# Shaping a minibinder for SepF

The target is the archaeal cell division protein SepF: MDLDLSDYEEVVENEPAEMYIRIAELNNLNDIPDLKKEIYNGNMLLVDISLIKQDKFNLDRAIKELKQVVEDTHGDIAGIGEDQIILAPMGVRINRSKIIGAKK

The starting design is a 71-residue minibinder: MKKKIVTDTVEYEGKEYEVTAILRKDDKGNIEIRLKSKDKSFRELLKDKKTEQSVVAQLFANNDDLFKLFN

A model of the two together, with the target as the first chain:
Amino acid sequence: MDLDLSDYEEVVENEPAEMYIRIAELNNLNDIPDLKKEIYNGNMLLVDISLIKQDKFNLDRAIKELKQVVEDTHGDIAGIGEDQIILAPMGVRINRSKIIGAKK
Amino acid sequence: MKKKIVTDTVEYEGKEYEVTAILRKDDKGNIEIRLKSKDKSFRELLKDKKTEQSVVAQLFANNDDLFKLFN
Repeated sequence: MDLDLSDYEEVVENEPAEMYIRIAELNNLNDIPDLKKEIYNGNMLLVDISLIKQDKFNLDRAIKELKQVVEDTHGDIAGIGEDQIILAPMGVRINRSKIIGAKK
Repeated sequence: MKKKIVTDTVEYEGKEYEVTAILRKDDKGNIEIRLKSKDKSFRELLKDKKTEQSVVAQLFANNDDLFKLFN
């Protein structure tokens, strides 16, 4: 049960990277088809929404379309901070449990 | 190429696990991720790609500063 930093500092390259997150921007509604394509291909996205937030009407529409995308692909969506969202592909749930002192 | 290492506790199916994530930004701007754990049963769970993706999403959701390390 001792603390130990063994093995993960000196990784021998024996496998390619297991997964990655694609970074994207949502600036207008025309960006959504590309985001959907990435989710359909099984990729997870970290999407910056800072620019579209200034336009509540288009933001509301974009979020509604993204929710439809995750429903169609059986994925998930969650907000991160003020200006980002995560879109997760089929079968992936986003759990926001914080275990230190607070549960729900 | 910058490499970041974060160790955190995640919850999966009502149990807590310590996980170490090794993150690197690739040439295309994507974040590459490897997960390591000393818990053998958790390593077996991580072999499932969707389980691995769920754990990664939890790390980002619980550490909302994590993405800033690559900006």

The site combines an exposed strand with a hydrophobic patch. The binder's third strand pairs with the backbone of SepF Met19 and Ile21, while its second helix lies across those side chains and SepF Met44, Val92 and Ile94. Its third helix reaches SepF Ile80.

The structures and effects described here are all computed predictions, untested by experiment. Each mutant is built from, and compared with, the best binder so far, called the parent sequence.

## 1. Q53Y and A61E

Do Q53Y and A61E reduce the binder's affinity for SepF? Yes, predicted affinity decreases, and both are dropped.

Binder Gln53 rests against SepF Met19, Met44 and Val92 and hydrogen-bonds to the backbone of SepF Gly42. Tyrosine may be too bulky there, while Glu61 would bring a charge near the target's Ile80 and Ile94. The mutant has no reliable modelled position, so both explanations are tentative.

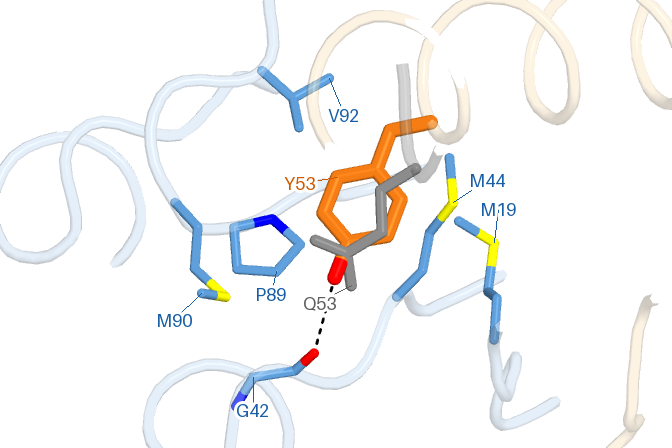
Q53Y beside SepF Met19, Met44 and Val92, with the old side chain in gray, the new one in orange and target residues in blue. Throughout, dashed lines are the polar contacts of just the one model drawn; only those that persist from model to model count as bonds in the text.

## 2. E16K, N30I, Q53M and N62Q

If we make E16K, N30I, Q53M and N62Q, do we lose affinity? Yes, computed affinity falls, so the parent sequence stays.

All four original residues touch the target, with binder Gln53 and Asn62 hydrogen-bonding to its backbone. The new contacts are too uncertain to single out any mutation.

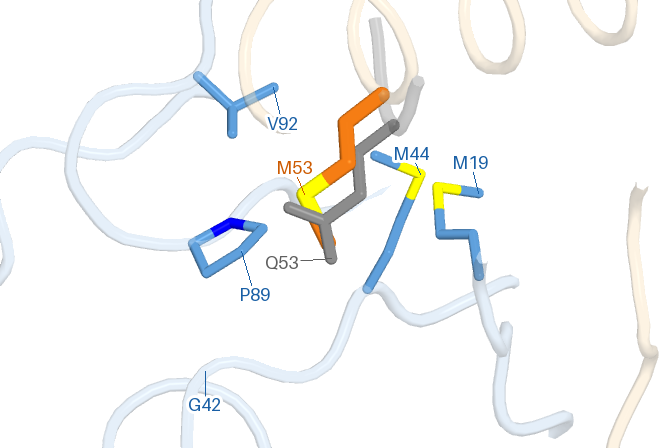
Q53M among SepF Met19, Gly42, Met44 and Val92.

## 3. I5F and D64Q

Would I5F and D64Q make a stronger or weaker binder? Weaker, by prediction, and neither is kept.

Binder Ile5 has no lasting contact with the target, and Asp64 only grazes SepF Ile80 and Gly81. Those contacts do not explain the loss, and the mutant cannot be placed with confidence.

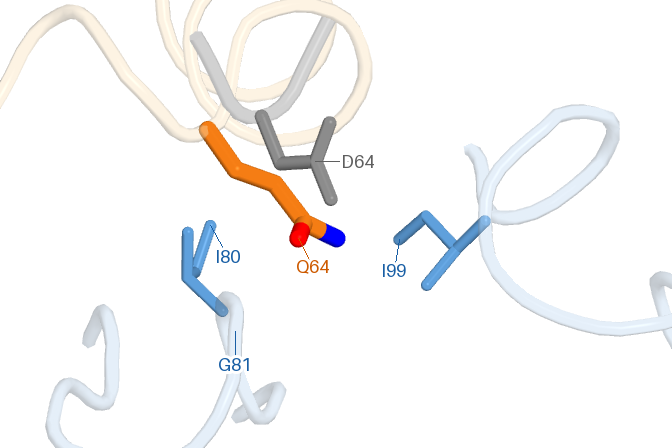
D64Q near SepF Ile80 and Gly81.

## 4. E11S, I31F, K38E and K50I

Is the mutant with E11S, I31F, K38E and K50I a downgrade? No, it is essentially a lateral move in predicted affinity, and the parent sequence stands.

Like the isoleucine before it, binder Phe31 pairs with SepF Ile21 and touches Ile23, consistent with strand pairing being a backbone interaction. Binder Ser11 gains a hydrogen bond to SepF Asn95, while K50I gives one up at SepF Met90.

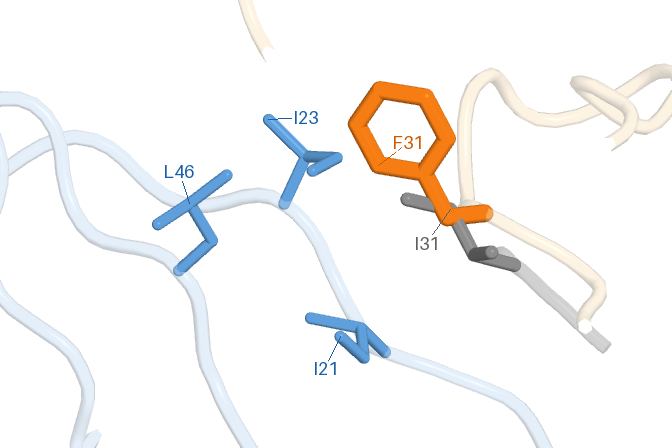
I31F with SepF Ile21, Ile23 and Leu46.

## 5. G29I, A57V and Q58S

Do G29I, A57V and Q58S reduce affinity? Yes, modelled affinity drops sharply, and all are discarded.

Binder Ala57 sits against SepF Ile94, Gln58 against SepF Asn95, and Gly29 just reaches SepF Ile23. Branched side chains could crowd the space of the alanine or glycine, but no dependable complex emerges to check this.

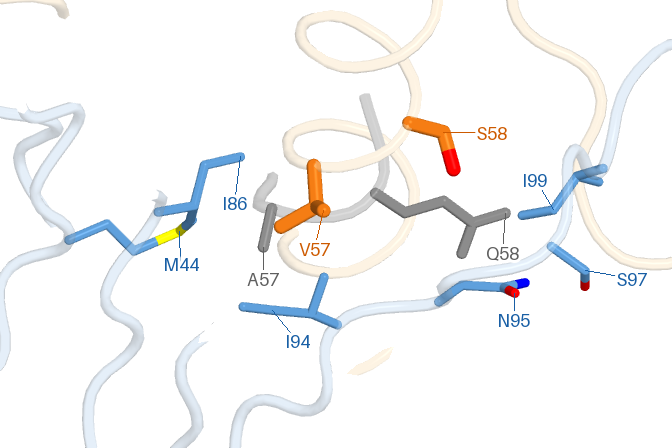
A57V and Q58S near SepF Met44, Ile94 and Asn95.

## 6. T20N, Q58E, A61M and D64N

If we make T20N, Q58E, A61M and D64N, do we lose affinity? No, predicted affinity holds, though the mutations are not adopted.

Binder Glu58 forms a salt bridge with SepF Lys98. Where alanine made only light contact, binder Met61 lies against SepF Ala78, Ile80, Ile94 and Arg96. Binder Phe60 loses SepF Ile86, however, and the added contacts bring no clear net benefit.

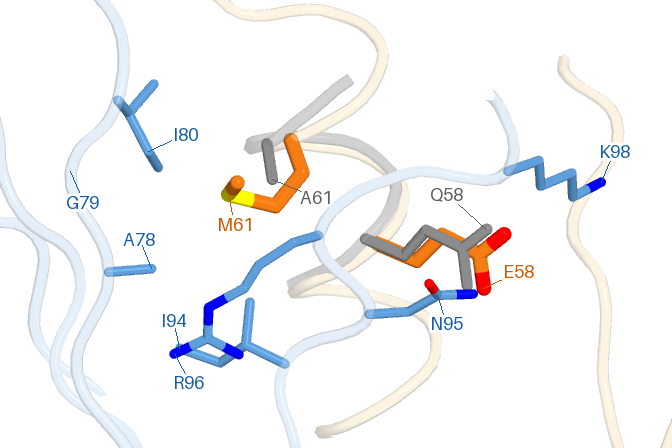
A61M and Q58E with SepF Ile80, Ile94, Asn95 and Lys98.

## 7. K25L

Would K25L give a stronger or weaker binder? Neither: expected binding is comparable, and the parent sequence is retained.

Binder Lys25 has no persistent partner on the target, and leucine merely brushes SepF Ile23, which suggests a peripheral position.

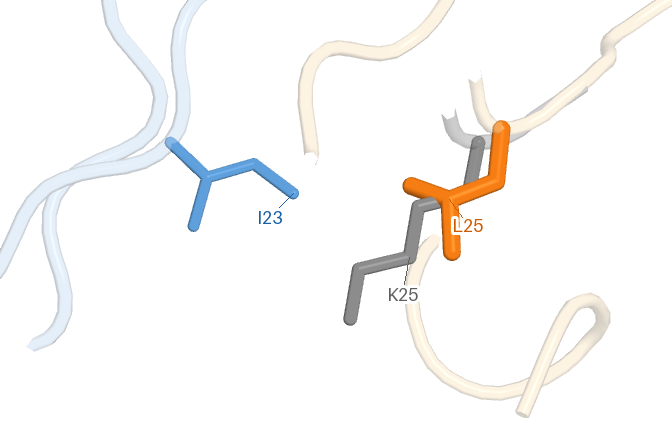
K25L beside SepF Ile23.

## 8. A61I and F67Y

Should A61I with F67Y count as a downgrade? No, it is a predicted upgrade and becomes the parent sequence.

Binder Ile61 settles against SepF Ile80 and Ile94, which alanine hardly reached. Binder Tyr67 keeps phenylalanine's contacts with SepF Leu46, Ile80 and Gln84. Filling the hydrophobic gap at 61 is a plausible cause, but the two mutations are not separated, and the Met61 mutant filled it without a net gain.

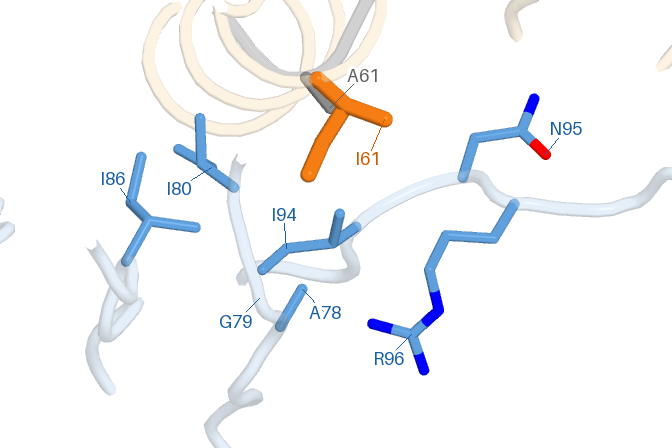
A61I with SepF Ile80, Ile86 and Ile94.

## 9. E11Q, N30E, Q58G and F60V

Do E11Q, N30E, Q58G and F60V reduce affinity? Yes, it is predicted to decrease, so they are set aside.

Binder Glu30 gains a salt bridge to SepF Arg22 but loses asparagine's hydrogen bond to the SepF Ile23 backbone. E11Q and Q58G loosen the hold on SepF Asn95, and binder Val60 touches SepF Ile86 instead of Ile21 and Leu46. These losses, perhaps with glycine's tendency to destabilize helices, seem to outweigh the new charge pair.

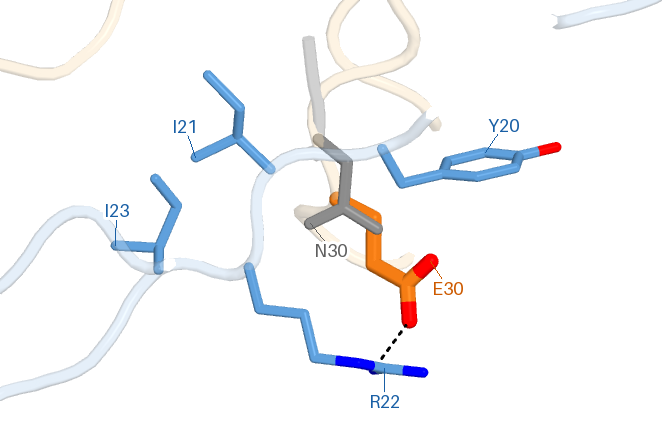
N30E near SepF Tyr20, Arg22 and Ile23.

## 10. R34Q, L35Y, K36Q and E52D

If we make R34Q, L35Y, K36Q and E52D, do we lose affinity? Yes, computed affinity falls steeply, and none is kept.

In the parent sequence, Arg34 and Lys36 form salt bridges with SepF Glu18 and Glu15. Removing both positive charges beside this acidic stretch may be costly. The mutant's placement is uncertain, though, and L35Y or E52D could also contribute.

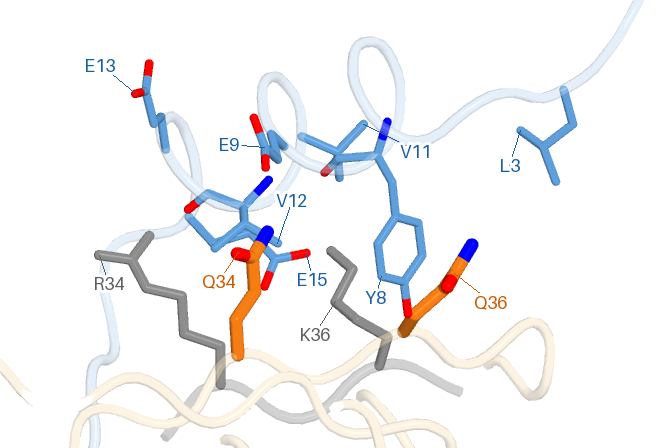
K36Q and R34Q laid onto the parent sequence's pose, near SepF Val12, Glu13 and Glu15.

## 11. S37T, V56A, F60M and D64P

With S37T, V56A, F60M and D64P, is the binder stronger or weaker? Neither, according to the prediction, so the parent sequence carries on.

Binder Ala56 keeps SepF Met19 but loses Ile21, while binder Met60 keeps SepF Ile21 but loses Leu46. Some polar contacts also vanish, including the salt bridge from binder Lys36, which therefore looks dispensable.

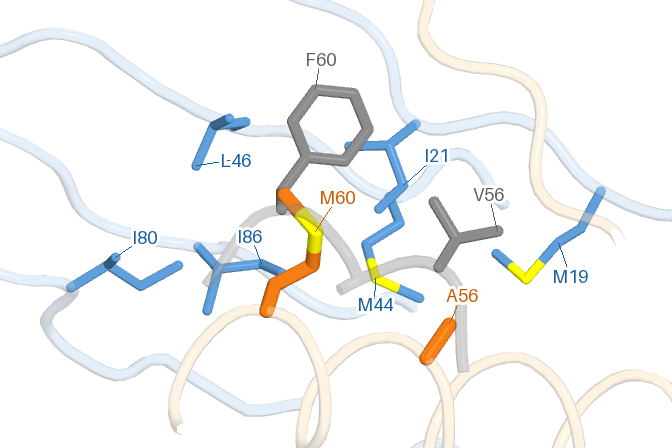
F60M and V56A with SepF Met19, Ile21 and Leu46.

## 12. E11D, K36Y, S54D and A57I

Is the combination of E11D, K36Y, S54D and A57I a downgrade? Yes, a large one in predicted affinity, and it is rejected.

Binder Glu11 and Ser54 originally hydrogen-bond to SepF Asn95 and the Arg93 backbone, and binder Ala57 meets SepF Ile94. The new contacts cannot be resolved. A branched residue at 57 again accompanies a steep loss, which suggests crowding without proving it.

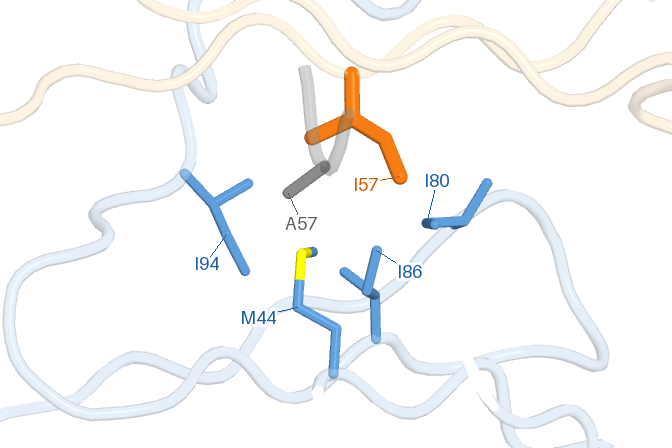
A57I among SepF Met44, Ile80, Ile86 and Ile94.

## 13. Q53M

Does Q53M alone reduce affinity? No, modelled affinity increases, and Met53 joins the parent sequence.

Methionine keeps glutamine's contacts with SepF Met19, Met44, Pro89 and Val92, giving up the hydrogen bond to SepF Gly42. A flexible, nonpolar chain probably suits this greasy pocket better than an amide. The earlier loss with Q53M likely reflects its companion mutations or the different background.

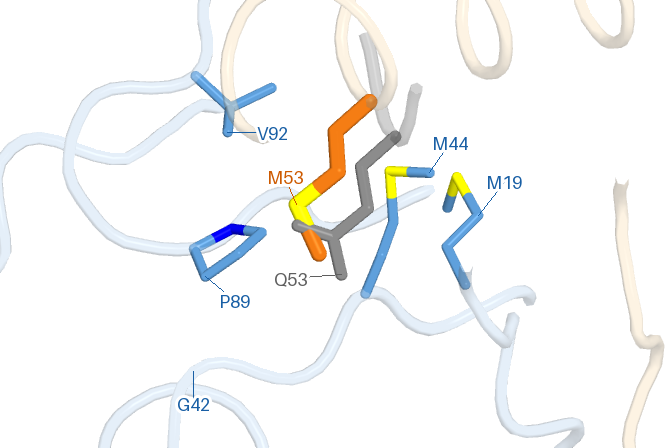
Q53M with SepF Met19, Met44, Pro89 and Val92.

## 14. I33V, R34K, K36F and V56A

If we make I33V, R34K, K36F and V56A, do we lose affinity? No, we are predicted to gain it, and all four carry forward.

Binder Val33 preserves the strand pairing and adds side-chain contact with SepF Met19, while binder Ala56 withdraws from SepF Ile21 and Met44. Binder Lys34 trades arginine's salt bridge, here with SepF Glu15, for hydrogen bonds to the target backbone at Val12 and Glu15. Binder Phe36 meets SepF Tyr8, as lysine did. The strand may fit more closely, but no single mutation can take the credit.

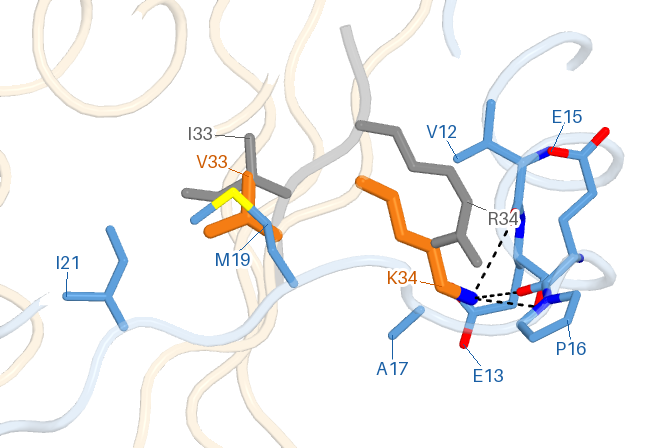
R34K and I33V with SepF Val12, Glu15, Met19 and Ile21.

## 15. K34R

Would the reversal K34R make the binder stronger or weaker? Neither: computed affinity is comparable, so Lys34 stays.

Both side chains touch SepF Val12 and Ala17 and hydrogen-bond to the nearby backbone. Either long, positive residue seems to serve, so R34K probably did not drive the previous gain.

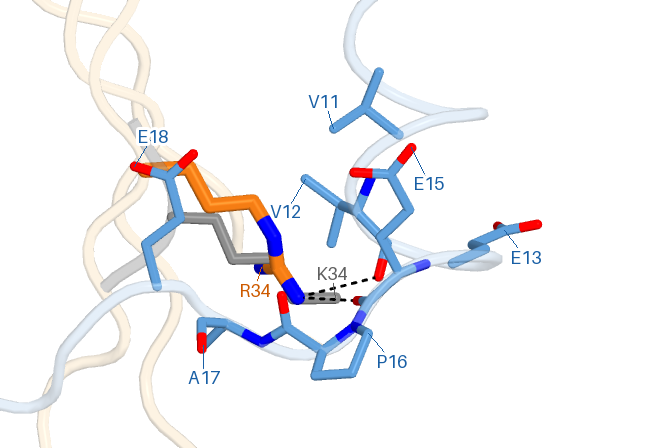
K34R near SepF Val12, Glu15, Pro16 and Ala17.

## 16. E52V, F60M and N62Q

Should we consider E52V, F60M and N62Q a downgrade? No, they are a predicted upgrade and enter the parent sequence.

Binder Glu52 lay close to the like charge of SepF Glu18, whereas neutral valine rests on SepF Ala17 and Met19. Binder Met60 makes lighter contact than phenylalanine, and Gln62 still touches SepF Lys98. Relief of repulsion is a reasonable inference, although E52V is not tested alone.

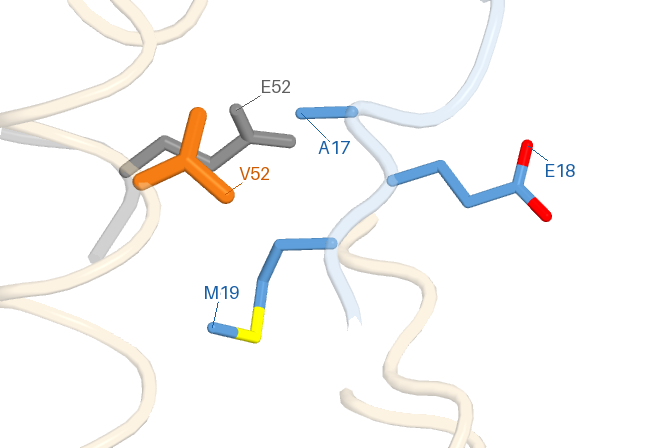
E52V beside SepF Ala17, Glu18 and Met19.

## 17. A57E

Does A57E reduce affinity? Yes, expected affinity decreases, and alanine is retained.

Binder Ala57 nestles against SepF Met44 and Ile94. Glutamate loses the Ile94 contact and approaches the negative SepF Asp76, while binder Glu11 loses hydrogen bonds to the target. Repulsion probably contributes, but limited room would account for the valine and isoleucine mutants as well.

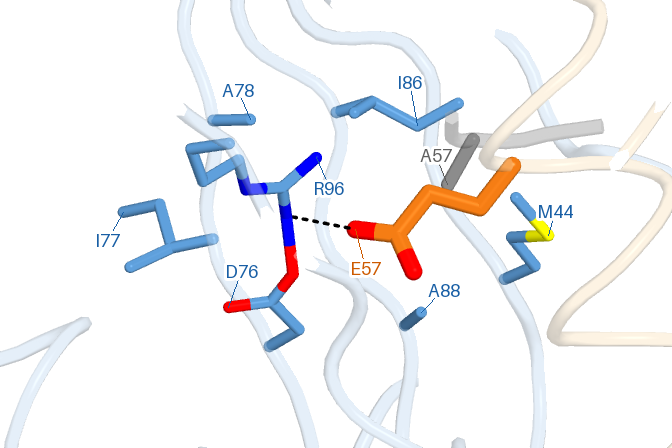
A57E with SepF Met44 and Asp76.

## What SepF wants from a binder

The best design is mutant 16, predicted to bind far better than the start. It carries I33V, R34K, K36F, E52V, Q53M, V56A, F60M, A61I, N62Q and F67Y.

Its sequence is: MKKKIVTDTVEYEGKEYEVTAILRKDDKGNIEVKLFSKDKSFRELLKDKKTVMSVAAQLMIQNDDLYKLFN

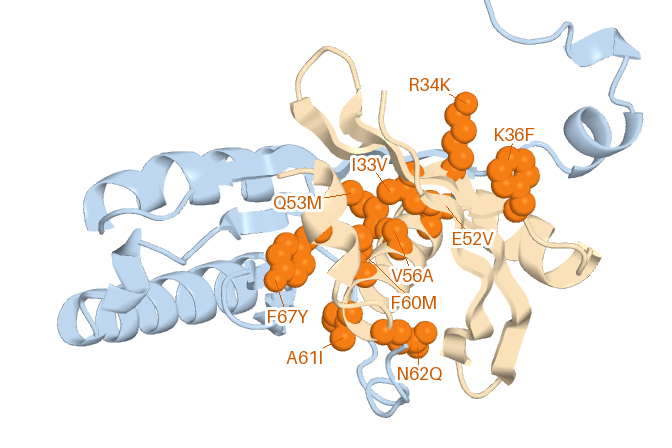
The final complex, with SepF in pale blue, the binder in pale orange and side chains that differ from the start as orange spheres.

The predictions favor a binder strand whose positions 31, 33 and 35 pair with the backbone of SepF Ile21, Met19 and Ala17. Hydrophobic side chains suit 31 and 33, and either lysine or arginine suits 34, beside the target's acidic stretch.

On the binder's second helix, they favor nonpolar residues sized to their surroundings. The clearest case is methionine at 53, in the pocket around SepF Met19, Pro89 and Val92. Valine at 52 and isoleucine at 61, the latter against SepF Ile80 and Ile94, have support only in combination with other mutations, as does tyrosine at 67 on the next helix. Alanine is enough at 56 and is preferred at 57.

The predictions argue against larger residues at binder position 57 and against acidic side chains near SepF Glu18 or Asp76. More tentatively, they discourage removing both positive charges at binder positions 34 and 36. An extra salt bridge does not guarantee better predicted binding, while giving up a hydrogen bond for a better hydrophobic match can improve it.